# A nanobody against a Streptomyces PRC-barrel protein

The target was a PRC-barrel domain-containing protein from an unclassified Streptomyces.

Target sequence: MLLSEISGRTVMSAAEATTLGVVDGLVLAPGRGRVAALRLRRTGGSANLLPWSGIRAVGEDAVMAADRDALRRPDGELKPLAEASEDLVGKRLLTDAGTDEGQLADIDFSADSGVVLALRTDSGQYPGTALVGIGSYAAVLRVP

Starting nanobody, numbered sequentially rather than by an antibody scheme: EVQLVESGGGLVQAGGSLRLSCVASGIDIQNDLMAWYRQPPGNERDWVATIGDTETVQADSVKGRFTVSRDNAKNTLYLQMNSLEPEDTATYYCWDNDYEIWGQGTLVTVSS

Computed backbone of the complex, before any changes:
């Protein structure tokens, strides 16, 4: 599943049968090669992150959370990850040897597990396993 | 000791098929994030395909031709390569991301 495919998808609470927000981006945990959370917009408050553990299902028409209490504020361990994961599309890619590999265009991840499978650029692809770290300036890729 | 051992490489004509195996010992690869890479002669190691728990993704250059799979009972990762081209000539390596280990590689030569 691509970030571009899930962007704009409605997030629903199963327990309350209400809309919680709309998918706006990903929060990555690069050391684990996984999506840590979905970033939402139109949540009506500061709790705009849906941690992967709070996702009941990633459906074709909606992302399902168990209830509204699944949403989190960007605090604690999520805060630095969420800040680093701002503006993922267009983020600079550097190798751990300091070579520019262009800009991140899309992310392919598992809808089932949240594993980052691939990073897509205008000129190529990288395995999700190459992602070493993400900061405000760039994401860093391991050279194999 | 922990090892990954690739096999199944060899000489094949263009348009042919091969199935590579990566047998793990000393670890259980079930649900590990694993990948195939290849190193063409005189070039750098390139990513080929990745397998997570159940989902797979292939590099664009091999999409539709190569399939990665895993047999948990045999503790083995596979790469099925179809419609082989001379550009696929390389040493193929197995990588386990969870243990951060490489195999020793198996050579595939595709002749025209």
């Amino acid at each position: 599943m691509l970030l571009s495919e899930i962007s704009g998808r409605t997030v629903m609470s199963a327990a309350e049968a209400t809309t919680l927000g709309v998918v706006d981006g990903l929060v990555l945990a690069p050391g684990r090669g996984r999506v840590a959370a979905l970033r939402l917009r139109r949540t009506g408050g500061s709790a705009n992150l849906l941690p992967w553990s709070g996702i009941r299902a990633v459906g074709e028409d909606a992302v399902m959370a168990a209830d509204r209490d699944a949403l989190r504020r960007p605090d604690g361990e999520l805060k630095p990850l969420a800040e680093a994961s701002e503006d993922l599309v267009g983020k600079r890619l550097l190798t751990d040897a300091g070579t520019d590999e262009g800009q991140l265009a899309d992310i392919d991840f598992s809808a089932d597990s949240g594993v980052v499978l691939a990073l897509r650029t205008d000129s190529g692809q990288y395995p999700g396993t190459a992602l070493v770290g993400i900061g405000s300036y760039a994401a860093v890729l391991r050279v194999p | 000791e922990v090892q990954l051992v690739e096999s199944g490489g060899g000489l094949v004509q263009a348009g042919g098929s091969l199935r590579l195996s990566c047998v793990a010992s000393g670890i259980d690869i079930q649900n590990d994030l694993m990948a195939w890479y290849r190193q063409p002669p005189g070039n750098e190691r390139d990513w080929v395909a990745t397998i997570g728990d159940t989902e797979t993704v292939q590099a664009d250059s091999v999409k539709g031709r190569f399939t990665v799979s895993r047999d948990n009972a045999k503790n083995t990762l596979y790469l099925q390569m179809n419609s082989l081209e001379p550009e696929d000539t390389a040493t193929y390596y197995c990588w386990d991301n969870d243990y951060e280990i490489w195999g020793q590689g198996t050579l595939v030569t595709v002749s025209s």

Every structure here was predicted and every outcome inferred from those predictions, with nothing measured.

## CDR2 and target Ser110

The first variant, Glu55→Thr in the binder's CDR2, was inferior by the score to the starting sequence, which remained the working design. Glu55 had rested against target Ser110 and hydrogen-bonded to it, whereas the threonine variant could not be placed reliably. A short, branched, neutral side chain was probably a poor stand-in for the carboxylate.

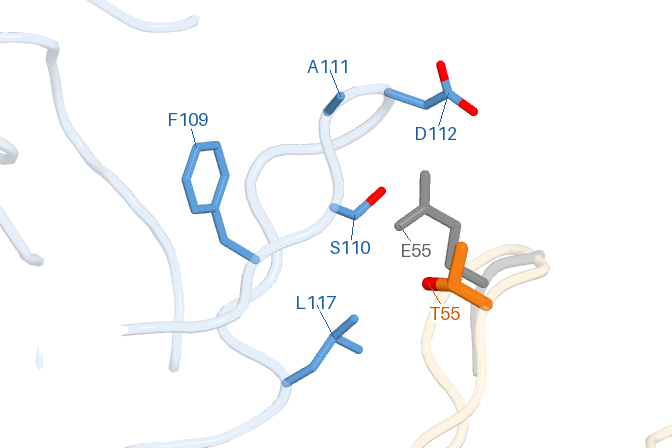
Glu55→Thr near Ser110, Asp112 and Leu117, with the old side chain gray, the new one orange and target residues blue. Each close-up shows one of several predicted models, with close polar atoms joined by dashes; some don't hold up in repeat predictions, and the text doesn't count them.

Met34→Leu, Glu55→Asp and Asn97→His together were superior by the score and were carried forward. Asp55 kept both interactions with target Ser110 and added packing against Leu117, despite lying near the like charge of target Asp112. Binder position 34 in CDR1 had no stable contact before or after, and position 97 in CDR3 stayed against target Thr129. The shorter acid may have fitted better, but its contribution was not isolated.

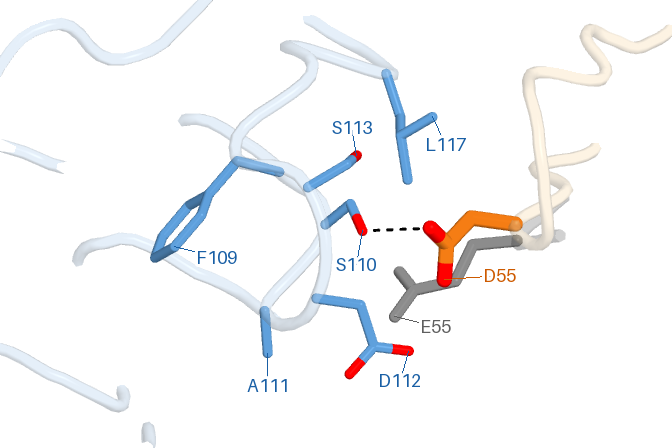
Glu55→Asp with target Ser110, Asp112, Ser113 and Leu117.

Asp55→Gln scored as far inferior to this new working design. Where aspartate had engaged target Ser110 and Leu117, glutamine gave no dependable binding geometry. Since an amide can also form hydrogen bonds, the result suggested that charge, length or both mattered.

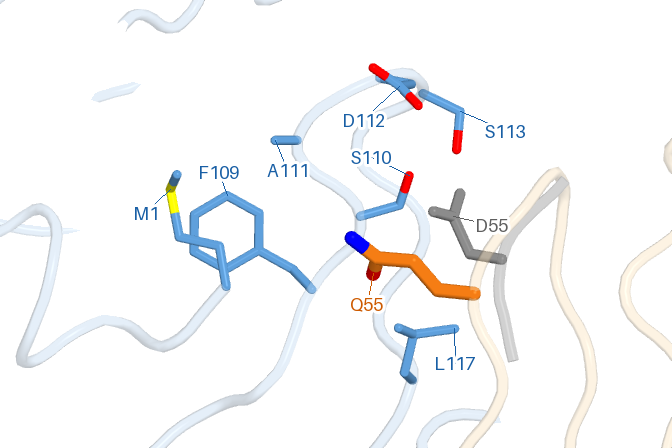
Asp55→Gln beside target Ser110, Asp112 and Leu117.

## Across the three binder loops

A variant combining Asp53→Gly and Gln58→Tyr in CDR2 with Tyr99→His in CDR3 was far inferior by the score. Of the original residues, Gln58 had grazed target Gln125 and the others had no lasting contact. The variant's placement was uncertain, and those sparse contacts did not explain why.

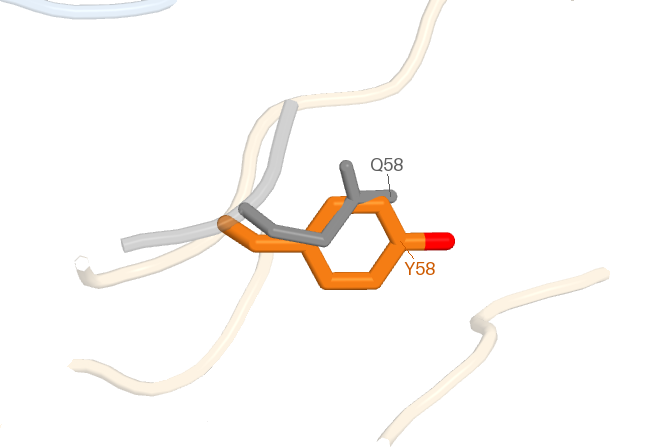
Gln58→Tyr, with no target residue near enough to be drawn.

Thr50→Ser, Thr54→Phe and Val57→Leu, all in CDR2, gave a greatly inferior score. Val57 had packed against target Leu117 and Ala118, while Thr50 and Thr54 only brushed target Pro127 and Asp112, respectively. No trustworthy complex emerged. Added bulk at 54 or 57 may have disturbed the fit, though no single substitution could be blamed.

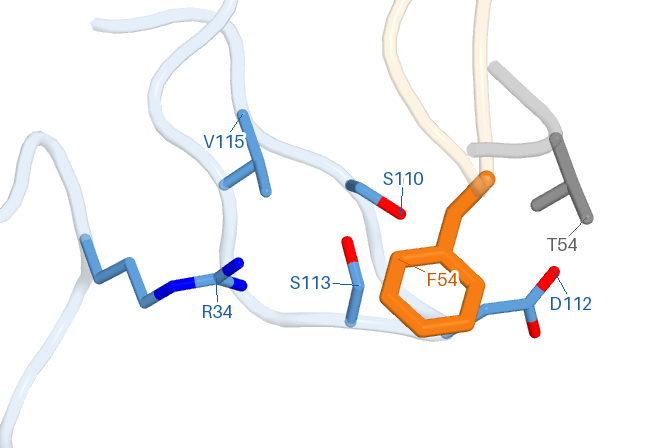
Thr54→Phe, laid onto the earlier design's pose, with target Arg34, Asp112 and Val115.

The pair Leu33→Val and Thr50→Ala was inferior by the score. Leu33 in CDR1 had lain against target Val115 and Thr129, with Thr50 at the edge of target Pro127. Shortening both side chains plausibly loosened this packing, but the new arrangement was too uncertain to confirm it.

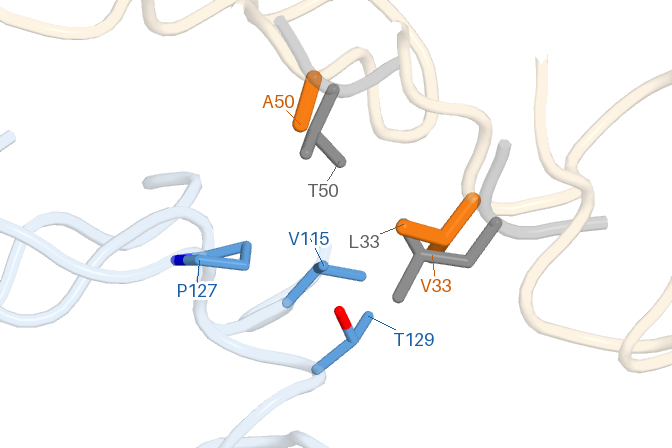
Leu33→Val and Thr50→Ala with target Val115, Pro127 and Thr129.

In CDR3, Glu100→Leu scored as inferior. The glutamate had no regular partner on the target, yet its hydrophobic replacement left the binder without a well-defined placement. Direct contacts offered no explanation.

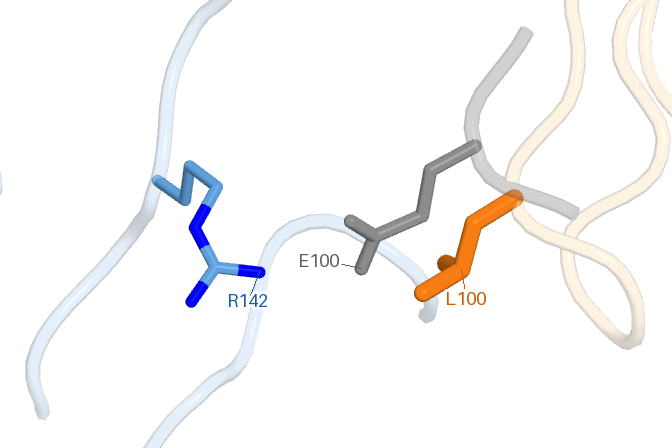
Glu100→Leu and target Arg142.

## Binder positions 52 to 57

Asp55→Thr was far inferior by the score. The aspartate's contacts with target Ser110 and Leu117 gave way to an unreliable model of the complex. Threonine had now fallen short of both acids, which pointed to a preference for a carboxylate here.

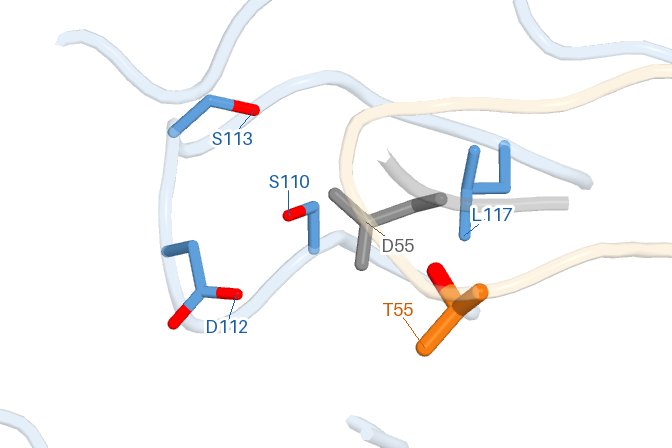
Asp55→Thr among target Ser110, Asp112, Ser113 and Leu117.

Thr54→Ser was roughly level with the working design by the score and was not retained. Both side chains merely skimmed target Asp112, so the threonine's methyl group appeared to contribute little.

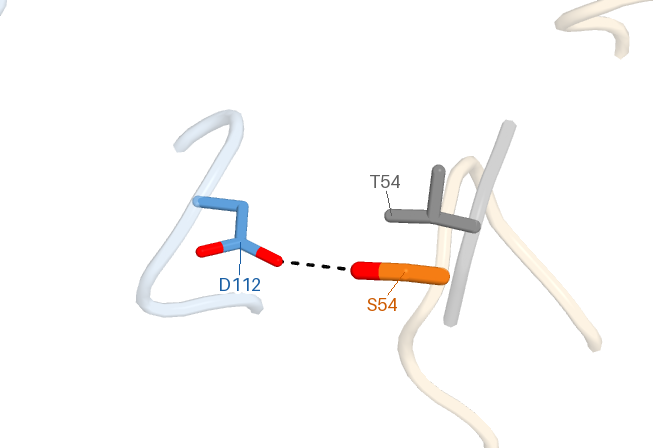
Thr54→Ser next to target Asp112.

Gly52→Tyr proved far superior by the score and entered the working design. Glycine had made no consistent contact, whereas tyrosine packed against target Arg32 and Val115 and hydrogen-bonded to Arg32. Binder Asn31 also gained a backbone hydrogen bond with that arginine. The tyrosine probably filled unused space, offering a ring to the nonpolar valine and a hydroxyl to polar neighbours.

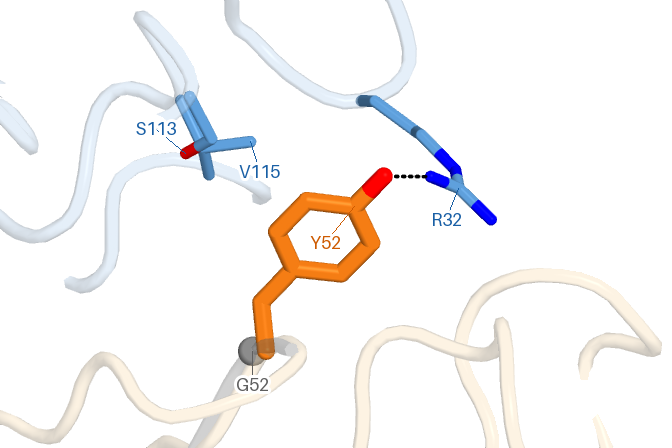
Gly52→Tyr with target Arg32, Ser113 and Val115.

With Asp32→Asn in CDR1 and Asp55→Asn, the score was far inferior. Binder position 32 lost its faint touch on target Arg32. Asn55 kept the hydrogen bond to target Ser110 and the packing on Leu117, but lost the packing on Ser110 and a hydrogen bond that Asp55 had by then formed with target Ser113.

Although binder Val57 regained contact with target Ala118, target Arg32 lost its bond to Asn31, its packing with Tyr52 and a salt bridge with binder Asp98. Because both substitutions preserved size, the removal of negative charge was a likely cause, at either position or both.

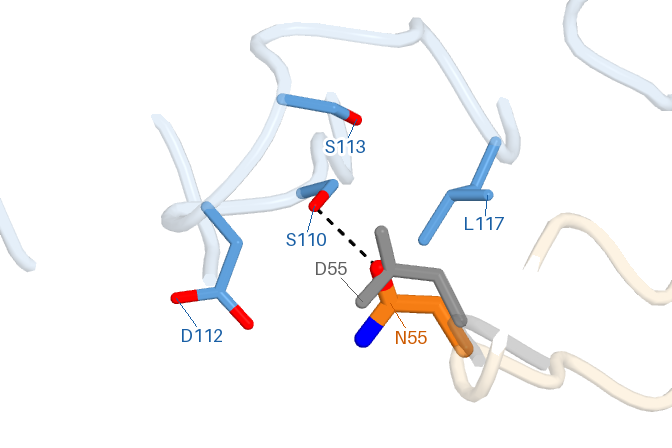
Asp55→Asn beside target Ser110, Asp112, Ser113 and Leu117.

Thr54→Lys with Asp98→Glu in CDR3 scored as superior, and both were kept. Neither new side chain held a steady contact, and the salt bridge from position 98 to target Arg32 disappeared, as did that arginine's bond to binder Asn31 and its packing with Tyr52. Instead, Tyr52 hydrogen-bonded to target Arg34, and Val57 packed against target Ala118. The benefit may have come indirectly from this rearrangement and could not be assigned to either substitution.

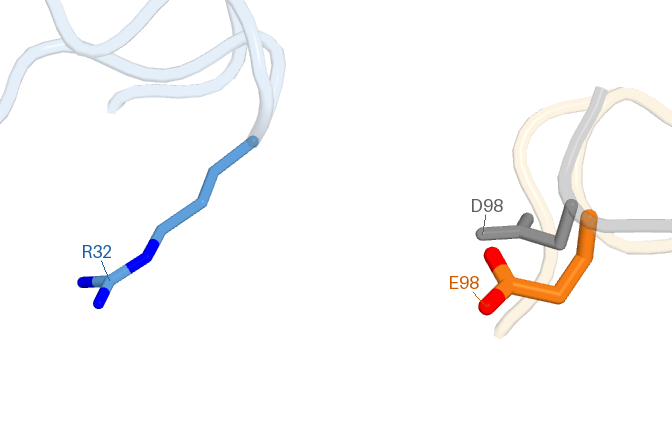
Asp98→Glu and target Arg32.

Combining Tyr52→Phe with Val57→Thr produced a variant far inferior by the score. Phe52 still lay against target Val115 but, lacking the hydroxyl, made no hydrogen bond to Arg34. Thr57 stayed on target Leu117 and exchanged packing on Ala118 for a hydrogen bond to target Asp108. That bond evidently did not compensate for the missing hydroxyl at 52, the reduced hydrophobic contact at 57, or both.

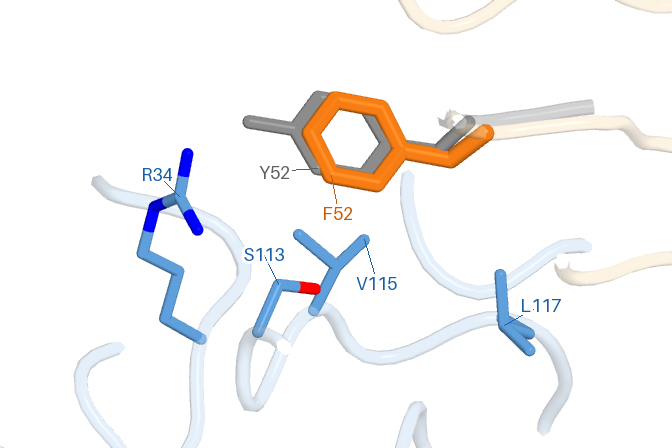
Tyr52→Phe with target Arg34, Ser113, Val115 and Leu117.

## The end of CDR2

Ala59→Leu was superior by the score and became part of the working design. Alanine had scarcely reached target Gln125, whereas leucine packed against it, and binder Gln58 gained a backbone hydrogen bond with the same residue. The larger side chain probably helped settle this stretch of the binder against the target's strand.

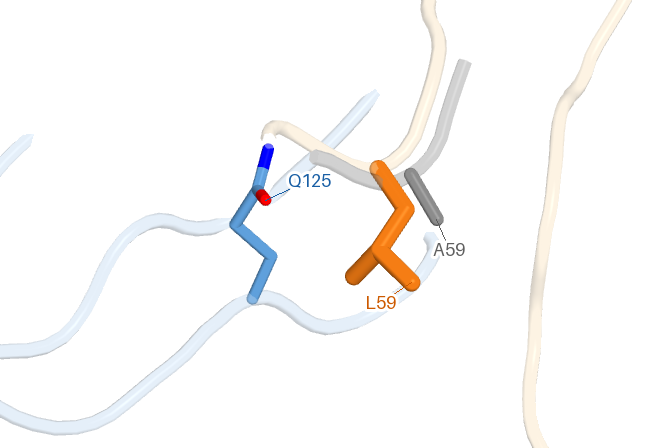
Ala59→Leu beside target Gln125.

## The target loop from Ser110 to Val115

The score placed Asp55→Tyr as far inferior. Tyrosine packed against target Ser110, Asp112 and Leu117 and hydrogen-bonded to Asp112 instead of Ser110, while binder Val57 gained contact with target Asp108. However, binder Asp53 came close to the like charge of Asp112, and Tyr52 lost its hydrogen bond to target Arg34. The bulky ring seemed to make its contacts at its neighbours' expense.

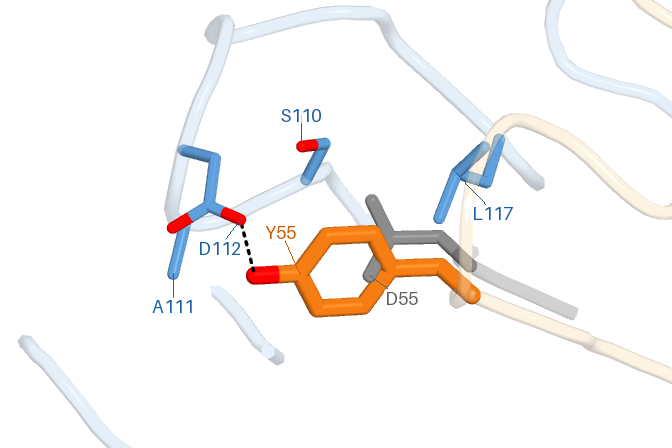
Asp55→Tyr with target Ser110, Ala111, Asp112 and Leu117.

Tyr52→Asp together with Glu100→Asp was inferior by the score. Asp52 still touched target Val115 but hydrogen-bonded to Ser113 rather than Arg34, and binder position 100 remained without a stable partner. Binder Tyr37 and Trp95 lost their packing on target Pro144, and Asp55 lost its packing on target Leu117. Removing the ring may have shifted the whole binder, although the two substitutions were not tested separately.

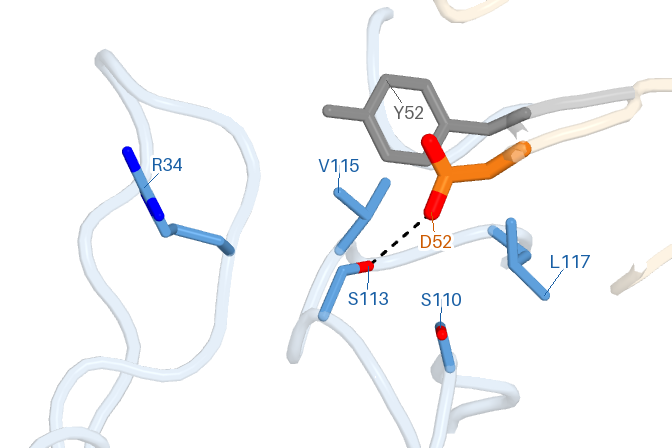
Tyr52→Asp near target Arg34, Ser113 and Val115.

## The whole interface

The best design overall was the one completed by Ala59→Leu, which also carried Met34→Leu, Gly52→Tyr, Thr54→Lys, Glu55→Asp, Asn97→His and Asp98→Glu. It was far superior to the start by the score, and its interface was predicted with confidence.

Final sequence: EVQLVESGGGLVQAGGSLRLSCVASGIDIQNDLLAWYRQPPGNERDWVATIYDKDTVQLDSVKGRFTVSRDNAKNTLYLQMNSLEPEDTATYYCWDHEYEIWGQGTLVTVSS

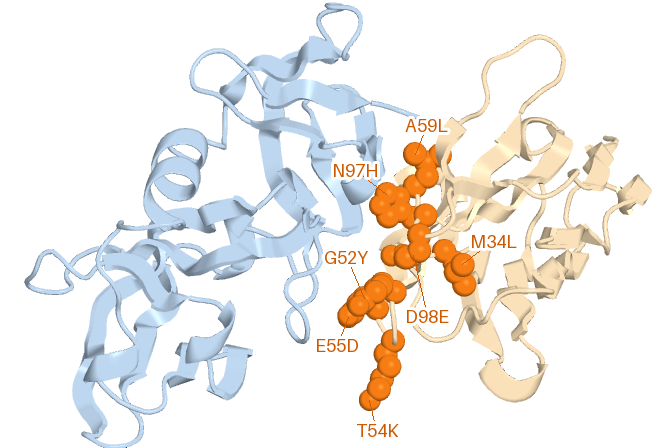
The final complex, with the target pale blue, the binder pale orange and side chains that differ from the start as orange spheres.

The modelled interface rested partly on framework residues that were never varied. Binder Trp47 lay against target Gln125 and Pro127, and binder Asp60 formed a salt bridge with target Arg120 and hydrogen bonds with Gln125. Binder Tyr37 and Trp102 joined Trp95 of CDR3 around target Pro144. From the loops, binder Leu33 and His97 covered target Thr129.

In CDR2, the predictions favored tyrosine at 52, able to pack on target Val115 and hydrogen-bond to an arginine, and an acid at 55, with aspartate engaging target Ser110 and Leu117. They also favored leucine over alanine at 59, against target Gln125. Keeping a compact hydrophobic valine at 57 and leucine at 33 was supported only by combined substitutions, while position 54 tolerated serine or lysine.

The predictions disfavored every neutral replacement tried at 55, despite the nearby negative charge of target Asp112, as well as leucine at 100 and both variants that replaced Tyr52. Above all, they favored keeping the contacts of Tyr52 and Asp55 intact over gaining new ones that disturbed them.